The target is a phage protein from Bacillus.

Target sequence: MTRKEQFMELMKMTAIKGMTVFYFGVKMKDFPQEELIVNHVDNLDKKLEYIDKTYNDDMKHASGMVEITSFGHSLDMTTMPDDVIYEFDEEN

Starting nanobody, numbered sequentially along the chain: QVKLEESGGGLVQAGGSLRLSCAASGRINRRYYMGWFRQTPGKERELVAAIRWRGGRTHYADSVKGRFTISRDNAKSTVYLQMNSLKPEDTAVYYCAALDLISAERYWGPGTQVTVSS

In silico complex, binder last:
């Protein structure tokens, strides 16, 4: 099972298990620091479609500049660390 | 779309200082890193310094630690690179960059020449 298949299987279980958030760590080329990006389950299907289109089986972005290095889900926002990026807080 | 505009490059003697500025037009949000890469002829661009918009987390190349400081002004959507104790090895074209951590999109400025004479 590829890392991408493991990612997709785990993320699809988010809503089934009653989890309200999912997260993934990203690492940029030339940066040592992983950054944790947190999403609300309402965005799950859209986010999975995006990652499926833009990341390869090793969870590296097609550009080669970003890799998803960890992933999971959680019950709600209160269990997440303070120093994360909440994607649903992003402004256009 | 983010557009980047650099200023502050120039010629300086070794041991001197320069301050680079990069203004972003368009919305910089919490998911962006901004920073500086540099490039010498015949080599790939290398990261110099970066700052995460959320929380101000910084990262520096080992070759510039202790000499360069990156900072930001959120109200102006601007990042600064204070370059102190400059060496001839710092001579390069310096590019401002913005990187969207979620989309992996990257935006570059046109670059500004920094030349450090001995």

All structures and effects described here come from computer prediction, and none has been confirmed by experiment.

Round 1 combined R30S in the nanobody's CDR1 with L101Y in CDR3, and predicted binding improved. R30 had only grazed the target's D89 and E90, whereas the serine hydrogen-bonded to E90. The tyrosine kept the leucine's packing against target M28 and E35 and also reached V26. Either substitution could have been responsible. Both were kept, making this design the parent, the best so far and the base for the next round.

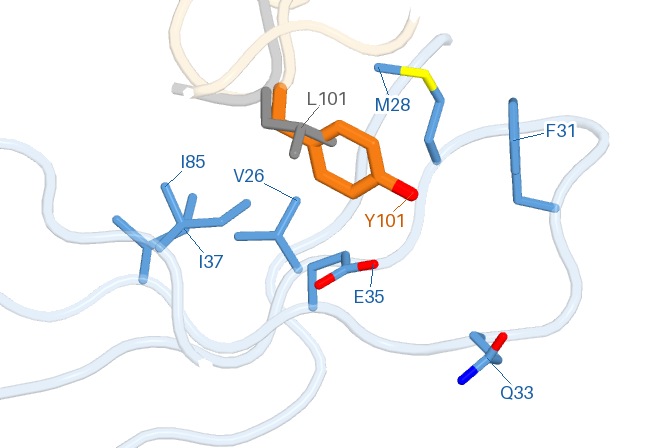
L101Y near target V26, M28 and E35, with the old side chain in gray, the new one in orange and target residues in blue. Dashes in these pictures mark polar contacts in a single prediction; the discussion ignores those that don't recur across predictions.

Round 2 tried I102L in CDR3, which also improved predicted binding. The isoleucine had lain against target I37 and E87, with a backbone hydrogen bond to Y50. The leucine settled against the target's aromatic F24, Y50 and Y55, and the backbone bond moved to Y55. The two side chains are isomers, so shape probably mattered: leucine branches farther from the backbone and may fit better among these rings. It joined the parent.

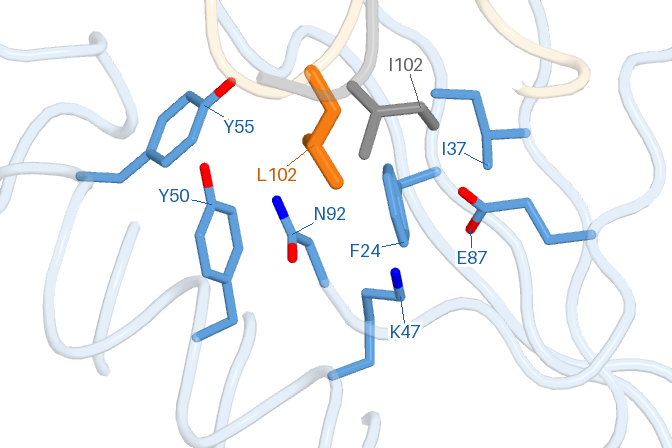
I102L among target F24, I37, Y50 and Y55.

In round 3, R27S in CDR1 came with A104S and R106L in CDR3. Predicted binding was greatly reduced, and the model could no longer place the nanobody reliably. In the parent, R27 barely met target E91, while A104 rested against H61 and V66. R106 did more, forming a salt bridge with target D30, hydrogen-bonding to the K29 backbone and lying against M65. Its loss was a plausible cause, though not an isolated one, and the parent stayed.

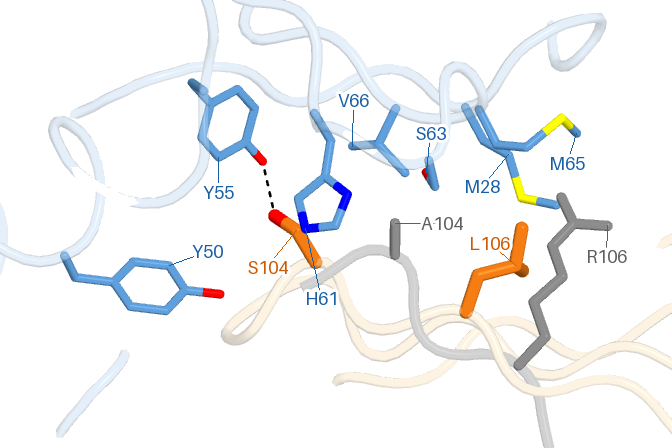
A104S and R106L near target H61, M65 and V66.

Round 4 paired R31K in CDR1 with Y101L in CDR3, leaving predicted binding essentially unchanged. The lysine preserved the arginine's salt bridge to target E87 and no longer sat close to the like-charged K47. The leucine gave up target F31 but still covered V26, M28 and E35. Each replacement apparently did much the same job as its predecessor, and neither was adopted.

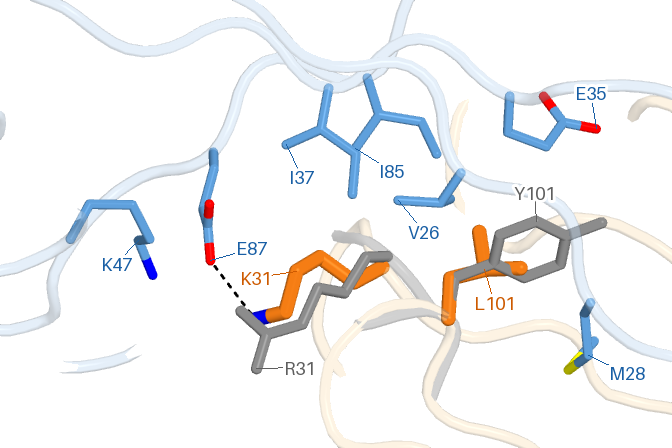
Y101L and R31K with target V26, M28, E35, K47 and E87.

Round 5 introduced R27K in CDR1 and R106G in CDR3. Predicted binding fell sharply, again with no trustworthy placement of the nanobody. Lysine retained the charge at a position that hardly touched the target, but glycine removed the entire side chain that had engaged target K29, D30 and M65. That made position 106 the likelier culprit. The pair was discarded.

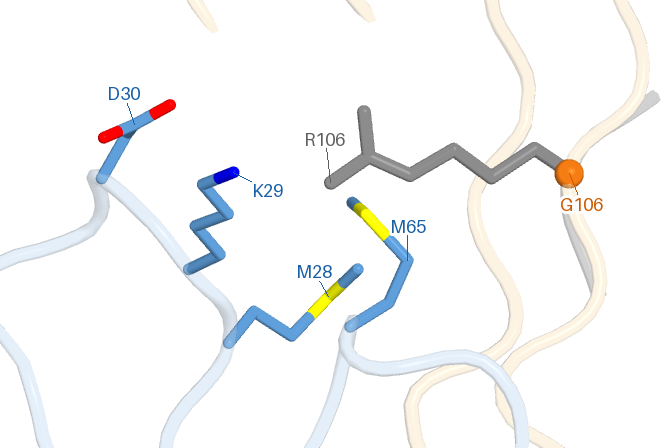
R106G beside target K29, D30 and M65.

Round 6 moved to CDR2 with R52H and R57N, which together reduced predicted binding. Both arginines had formed salt bridges with the target's E35 and D83. The histidine kept only the packing against target I85, and the asparagine managed just a hydrogen bond to E35. Shorter, largely neutral side chains seem a poor match for this acidic patch, so the arginines remained.

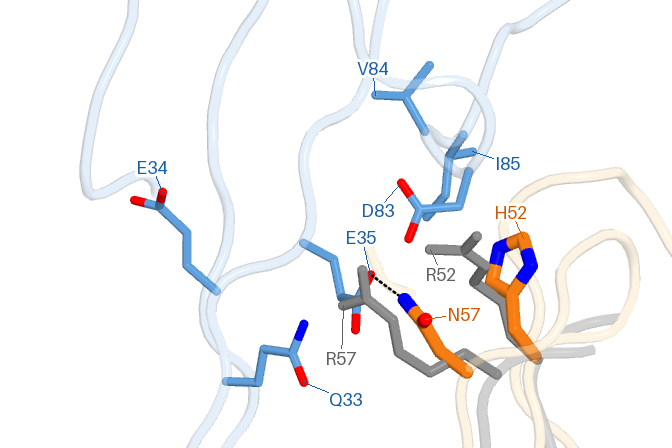
R52H and R57N near target E35, D83 and I85.

Round 7 tested R27Y alone in CDR1, and predicted binding stayed about the same. The arginine's glancing contact with target E91 gave way to a hydrogen bond from the tyrosine to E90. The tyrosine was not kept, but this tolerance suggested that position 27 had not driven the losses in rounds 3 and 5.

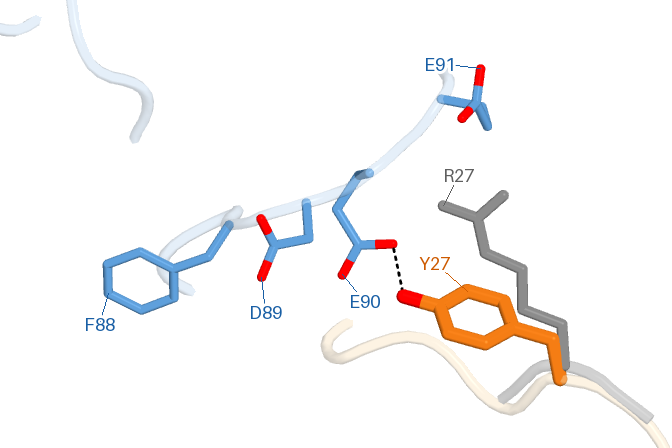
R27Y beside target E90 and E91.

With R106D in CDR3, round 8 reduced predicted binding. The aspartate made no lasting contact with the target, forfeiting the arginine's links to K29, D30 and M65, and the nanobody's A104 lost touch with target V66. As a lone substitution, this was direct evidence for the arginine, which was retained. Its long, positive side chain can both lie along a methionine and pair with D30, whereas a short acid would tend to repel D30.

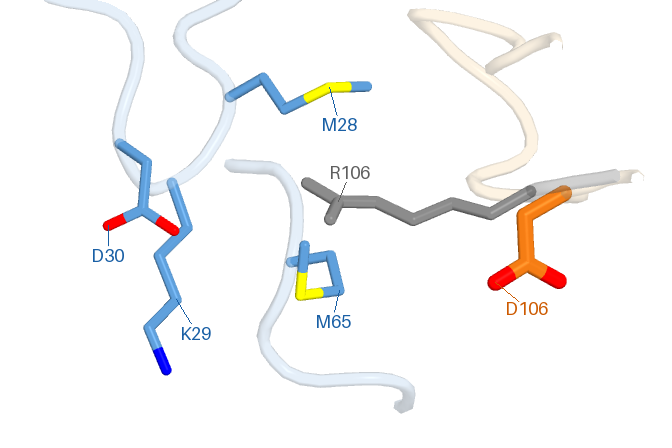
R106D near target K29, D30 and M65.

Round 9 made the CDR3 substitutions D100T and L102D, and predicted binding dropped. Position 100 only brushed target M28 before and after. At 102, the aspartate kept the backbone hydrogen bond to target Y55 and gained a salt bridge with K47, but it lost the aromatic packing and came near the like-charged E87. The new ion pair probably could not repay the lost hydrophobic contact. Neither change was carried forward.

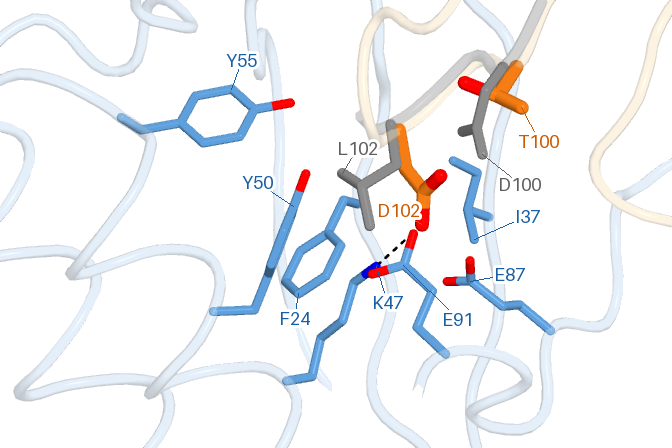
L102D and D100T with target F24, K47, Y50, Y55 and E87.

Round 10 combined Y101L with E105D, both in CDR3, and predicted binding improved. The leucine again covered target V26, M28 and E35 without reaching F31, and neither acid at 105 held a steady contact. In CDR2, R52 gained packing against target E35, and R54 against I85. The contacts do not clearly explain the gain, especially as Y101L had been part of a neutral pair in round 4. Both substitutions entered the parent.

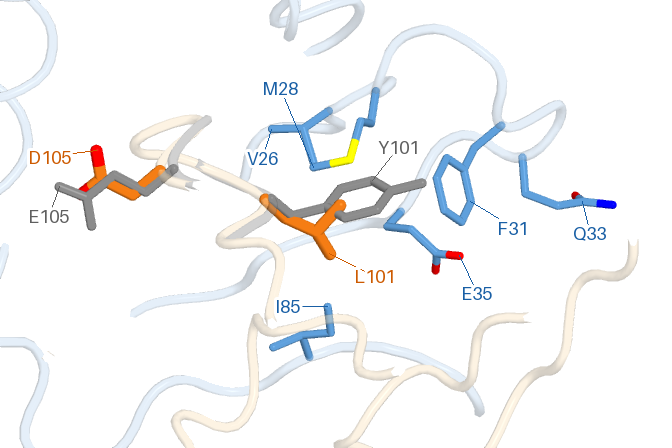
Y101L and E105D, shown with target V26, M28, F31 and E35.

Round 11 brought Y33R to CDR1. Predicted binding was reduced. Like the tyrosine, the arginine lay against target F31 and E35, and it turned a hydrogen bond with E35 into a salt bridge. That looks attractive, but the nanobody's R52 and R57 were already paired with E35, and another positive charge may have been costly beside the nonpolar ring of F31. The parent kept its tyrosine.

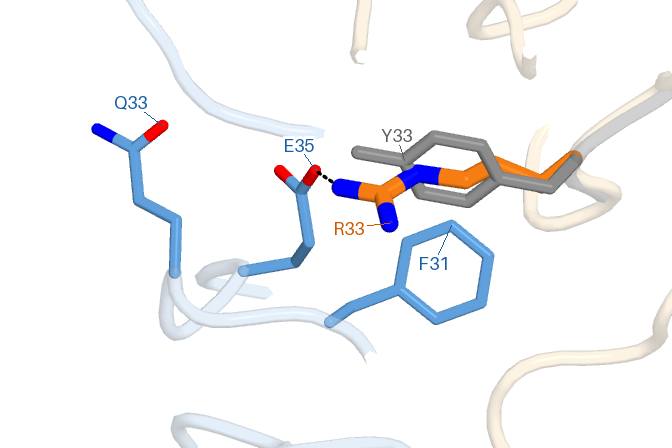
Y33R against target F31 and E35.

Round 12 tried L101D in CDR3, which lowered predicted binding. The aspartate still touched target V26 and M28 but lost the leucine's contact with E35, and the CDR2 arginines shed some packing too. A carboxylate is likely unwelcome here, with greasy neighbors on one side and an acid on the other. Leucine stayed.

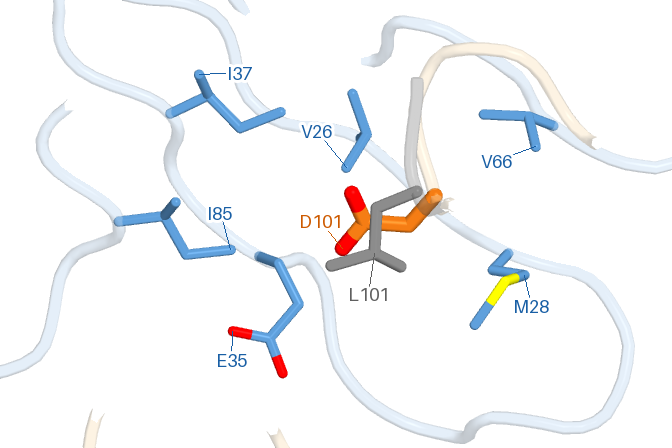
L101D near target V26, M28 and E35.

In round 13, Y33P in CDR1 and L99F in CDR3 produced a large reduction in predicted binding. The proline still touched target F31 but lost both the packing and the hydrogen bond with E35. The phenylalanine met the same target residues as the leucine, M28 and F31, while packing by the CDR2 arginines thinned. Proline may have distorted the backbone, or the larger ring may have crowded the interface. Both were dropped.

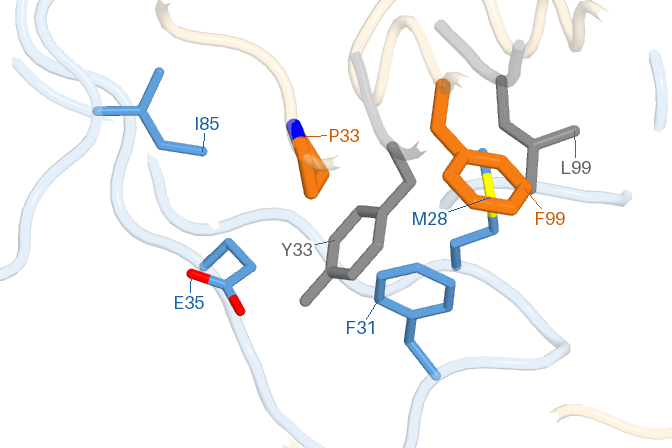
Y33P and L99F with target M28, F31 and E35.

Round 14 put L101I and A104H into CDR3, and predicted binding was far lower. The isoleucine traded target V26 for I85, while the histidine occupied the alanine's spot against H61 and V66. The nanobody shifted on the target, and its R31 lost the salt bridge to E87. Extra bulk at 104 or altered branching at 101 could have forced the move. The parent was left as it was.

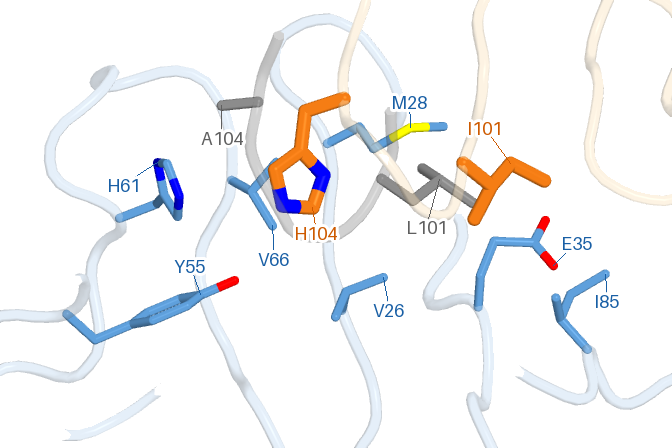
L101I and A104H near target V26, H61, V66 and I85.

Round 15 joined Y33K in CDR1 to L102I in CDR3, cutting predicted binding substantially. The lysine formed a salt bridge with target E35, much as arginine had. The isoleucine touched target F24, I37 and Y50 and kept the backbone bond to Y55, but no longer packed against that tyrosine. Both changes echoed the weaker options in rounds 2 and 11, so each may have contributed, and neither was kept.

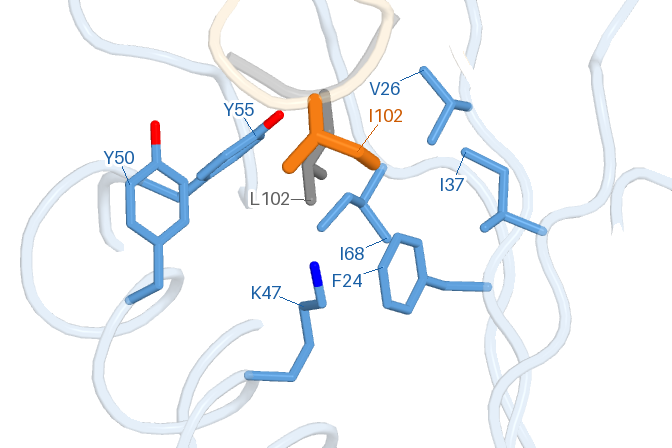
L102I among target F24, I37, Y50 and Y55.

Round 16 combined Y33I and M34L in CDR1 with L99G in CDR3. Predicted binding improved. The isoleucine held on to target F31 and E35 without the tyrosine's hydrogen bond. L34 barely reached target F31, where the methionine had made no steady contact, and the glycine gave up the leucine's packing against M28 and F31. Elsewhere, the nanobody's N29, R31 and framework F37 gained contacts with target E91, I37 and D30, respectively. Smaller side chains may have let the surfaces settle together, though no single substitution can be credited. All three passed into the parent.

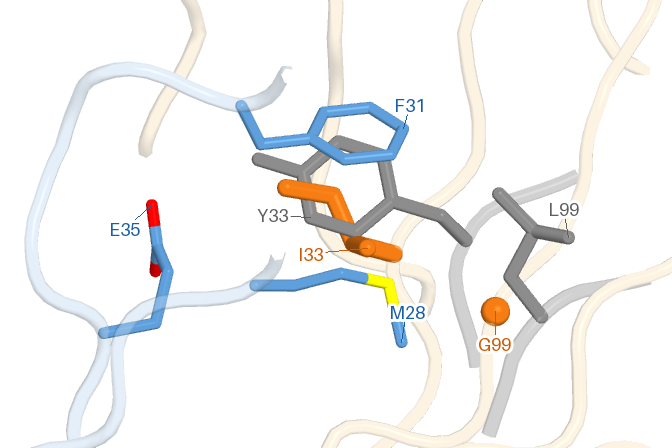
Y33I and L99G with target M28, F31 and E35.

Round 17 paired R54E in CDR2 with L102V in CDR3, and predicted binding declined. The glutamate lost the arginine's salt bridge to target E87 and scarcely touched that region. The leucine had by now spanned target F24, I37, Y50, I51 and Y55, and the shorter valine lost the packing against I51 and Y55. Charge reversal and a less well filled pocket could both have hurt, and the pair was set aside.

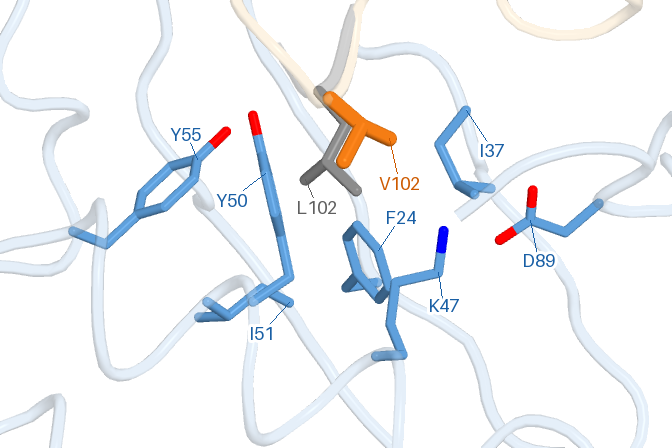
L102V among target F24, I37, Y50, I51 and Y55.

Round 18 tested I33F in CDR1, which reduced predicted binding. The phenylalanine stayed against target F31 but exchanged E35 for M28. Meanwhile, the nanobody's framework F37 lost target D30 and F31, and its L47 lost P32. The larger ring may have propped the framework away from that loop, so isoleucine was retained.

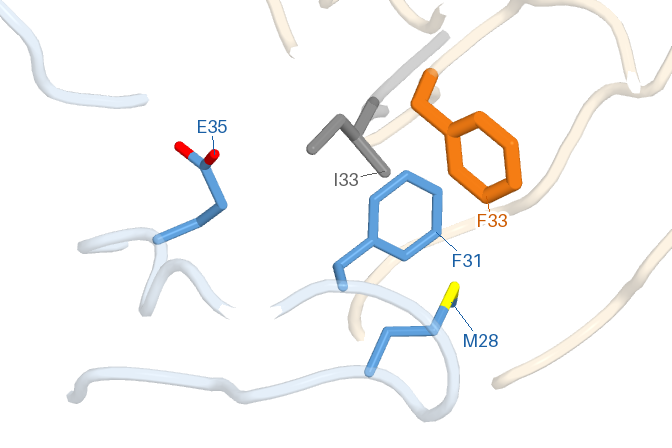
I33F beside target M28, F31 and E35.

The best design overall came from round 16. It carried R30S, Y33I, M34L, L99G, I102L and E105D, with position 101 back at its original leucine. Its predicted binding was far better than the starting nanobody's, and its interface was modelled with confidence.

Final sequence: QVKLEESGGGLVQAGGSLRLSCAASGRINSRYILGWFRQTPGKERELVAAIRWRGGRTHYADSVKGRFTISRDNAKSTVYLQMNSLKPEDTAVYYCAAGDLLSADRYWGPGTQVTVSS

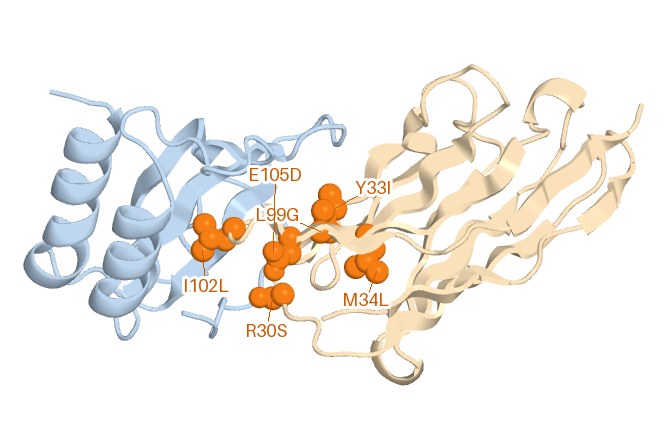
The whole final complex, with the target in pale blue, the nanobody in pale orange and side chains that differ from the start as orange spheres.

Against this target, the predictions favor a hydrophobic CDR3 supported by well-placed arginines. Binder position 102 did best as leucine, nestled among target F24, I37, Y50, I51 and Y55. Position 101 suited leucine or tyrosine over target V26 and E35, and a small alanine at 104 sat against H61 and V66. Around the target's F31, the preferred arrangement was a compact, nonpolar isoleucine at binder position 33, accompanied by L34 and G99, with framework F37 and L47 packed close. Arginine at binder position 106 was favored for target D30, and the best design also kept R52 and R57 facing E35 and R54 facing E87.

The predictions argue against acids at binder positions 101, 102 and 106, stripping the CDR2 arginines, and putting a positive charge or phenylalanine at 33. At positions 33 and 102, designs that gained a salt bridge still fared worse, so a snug nonpolar fit appears to be the better choice at both.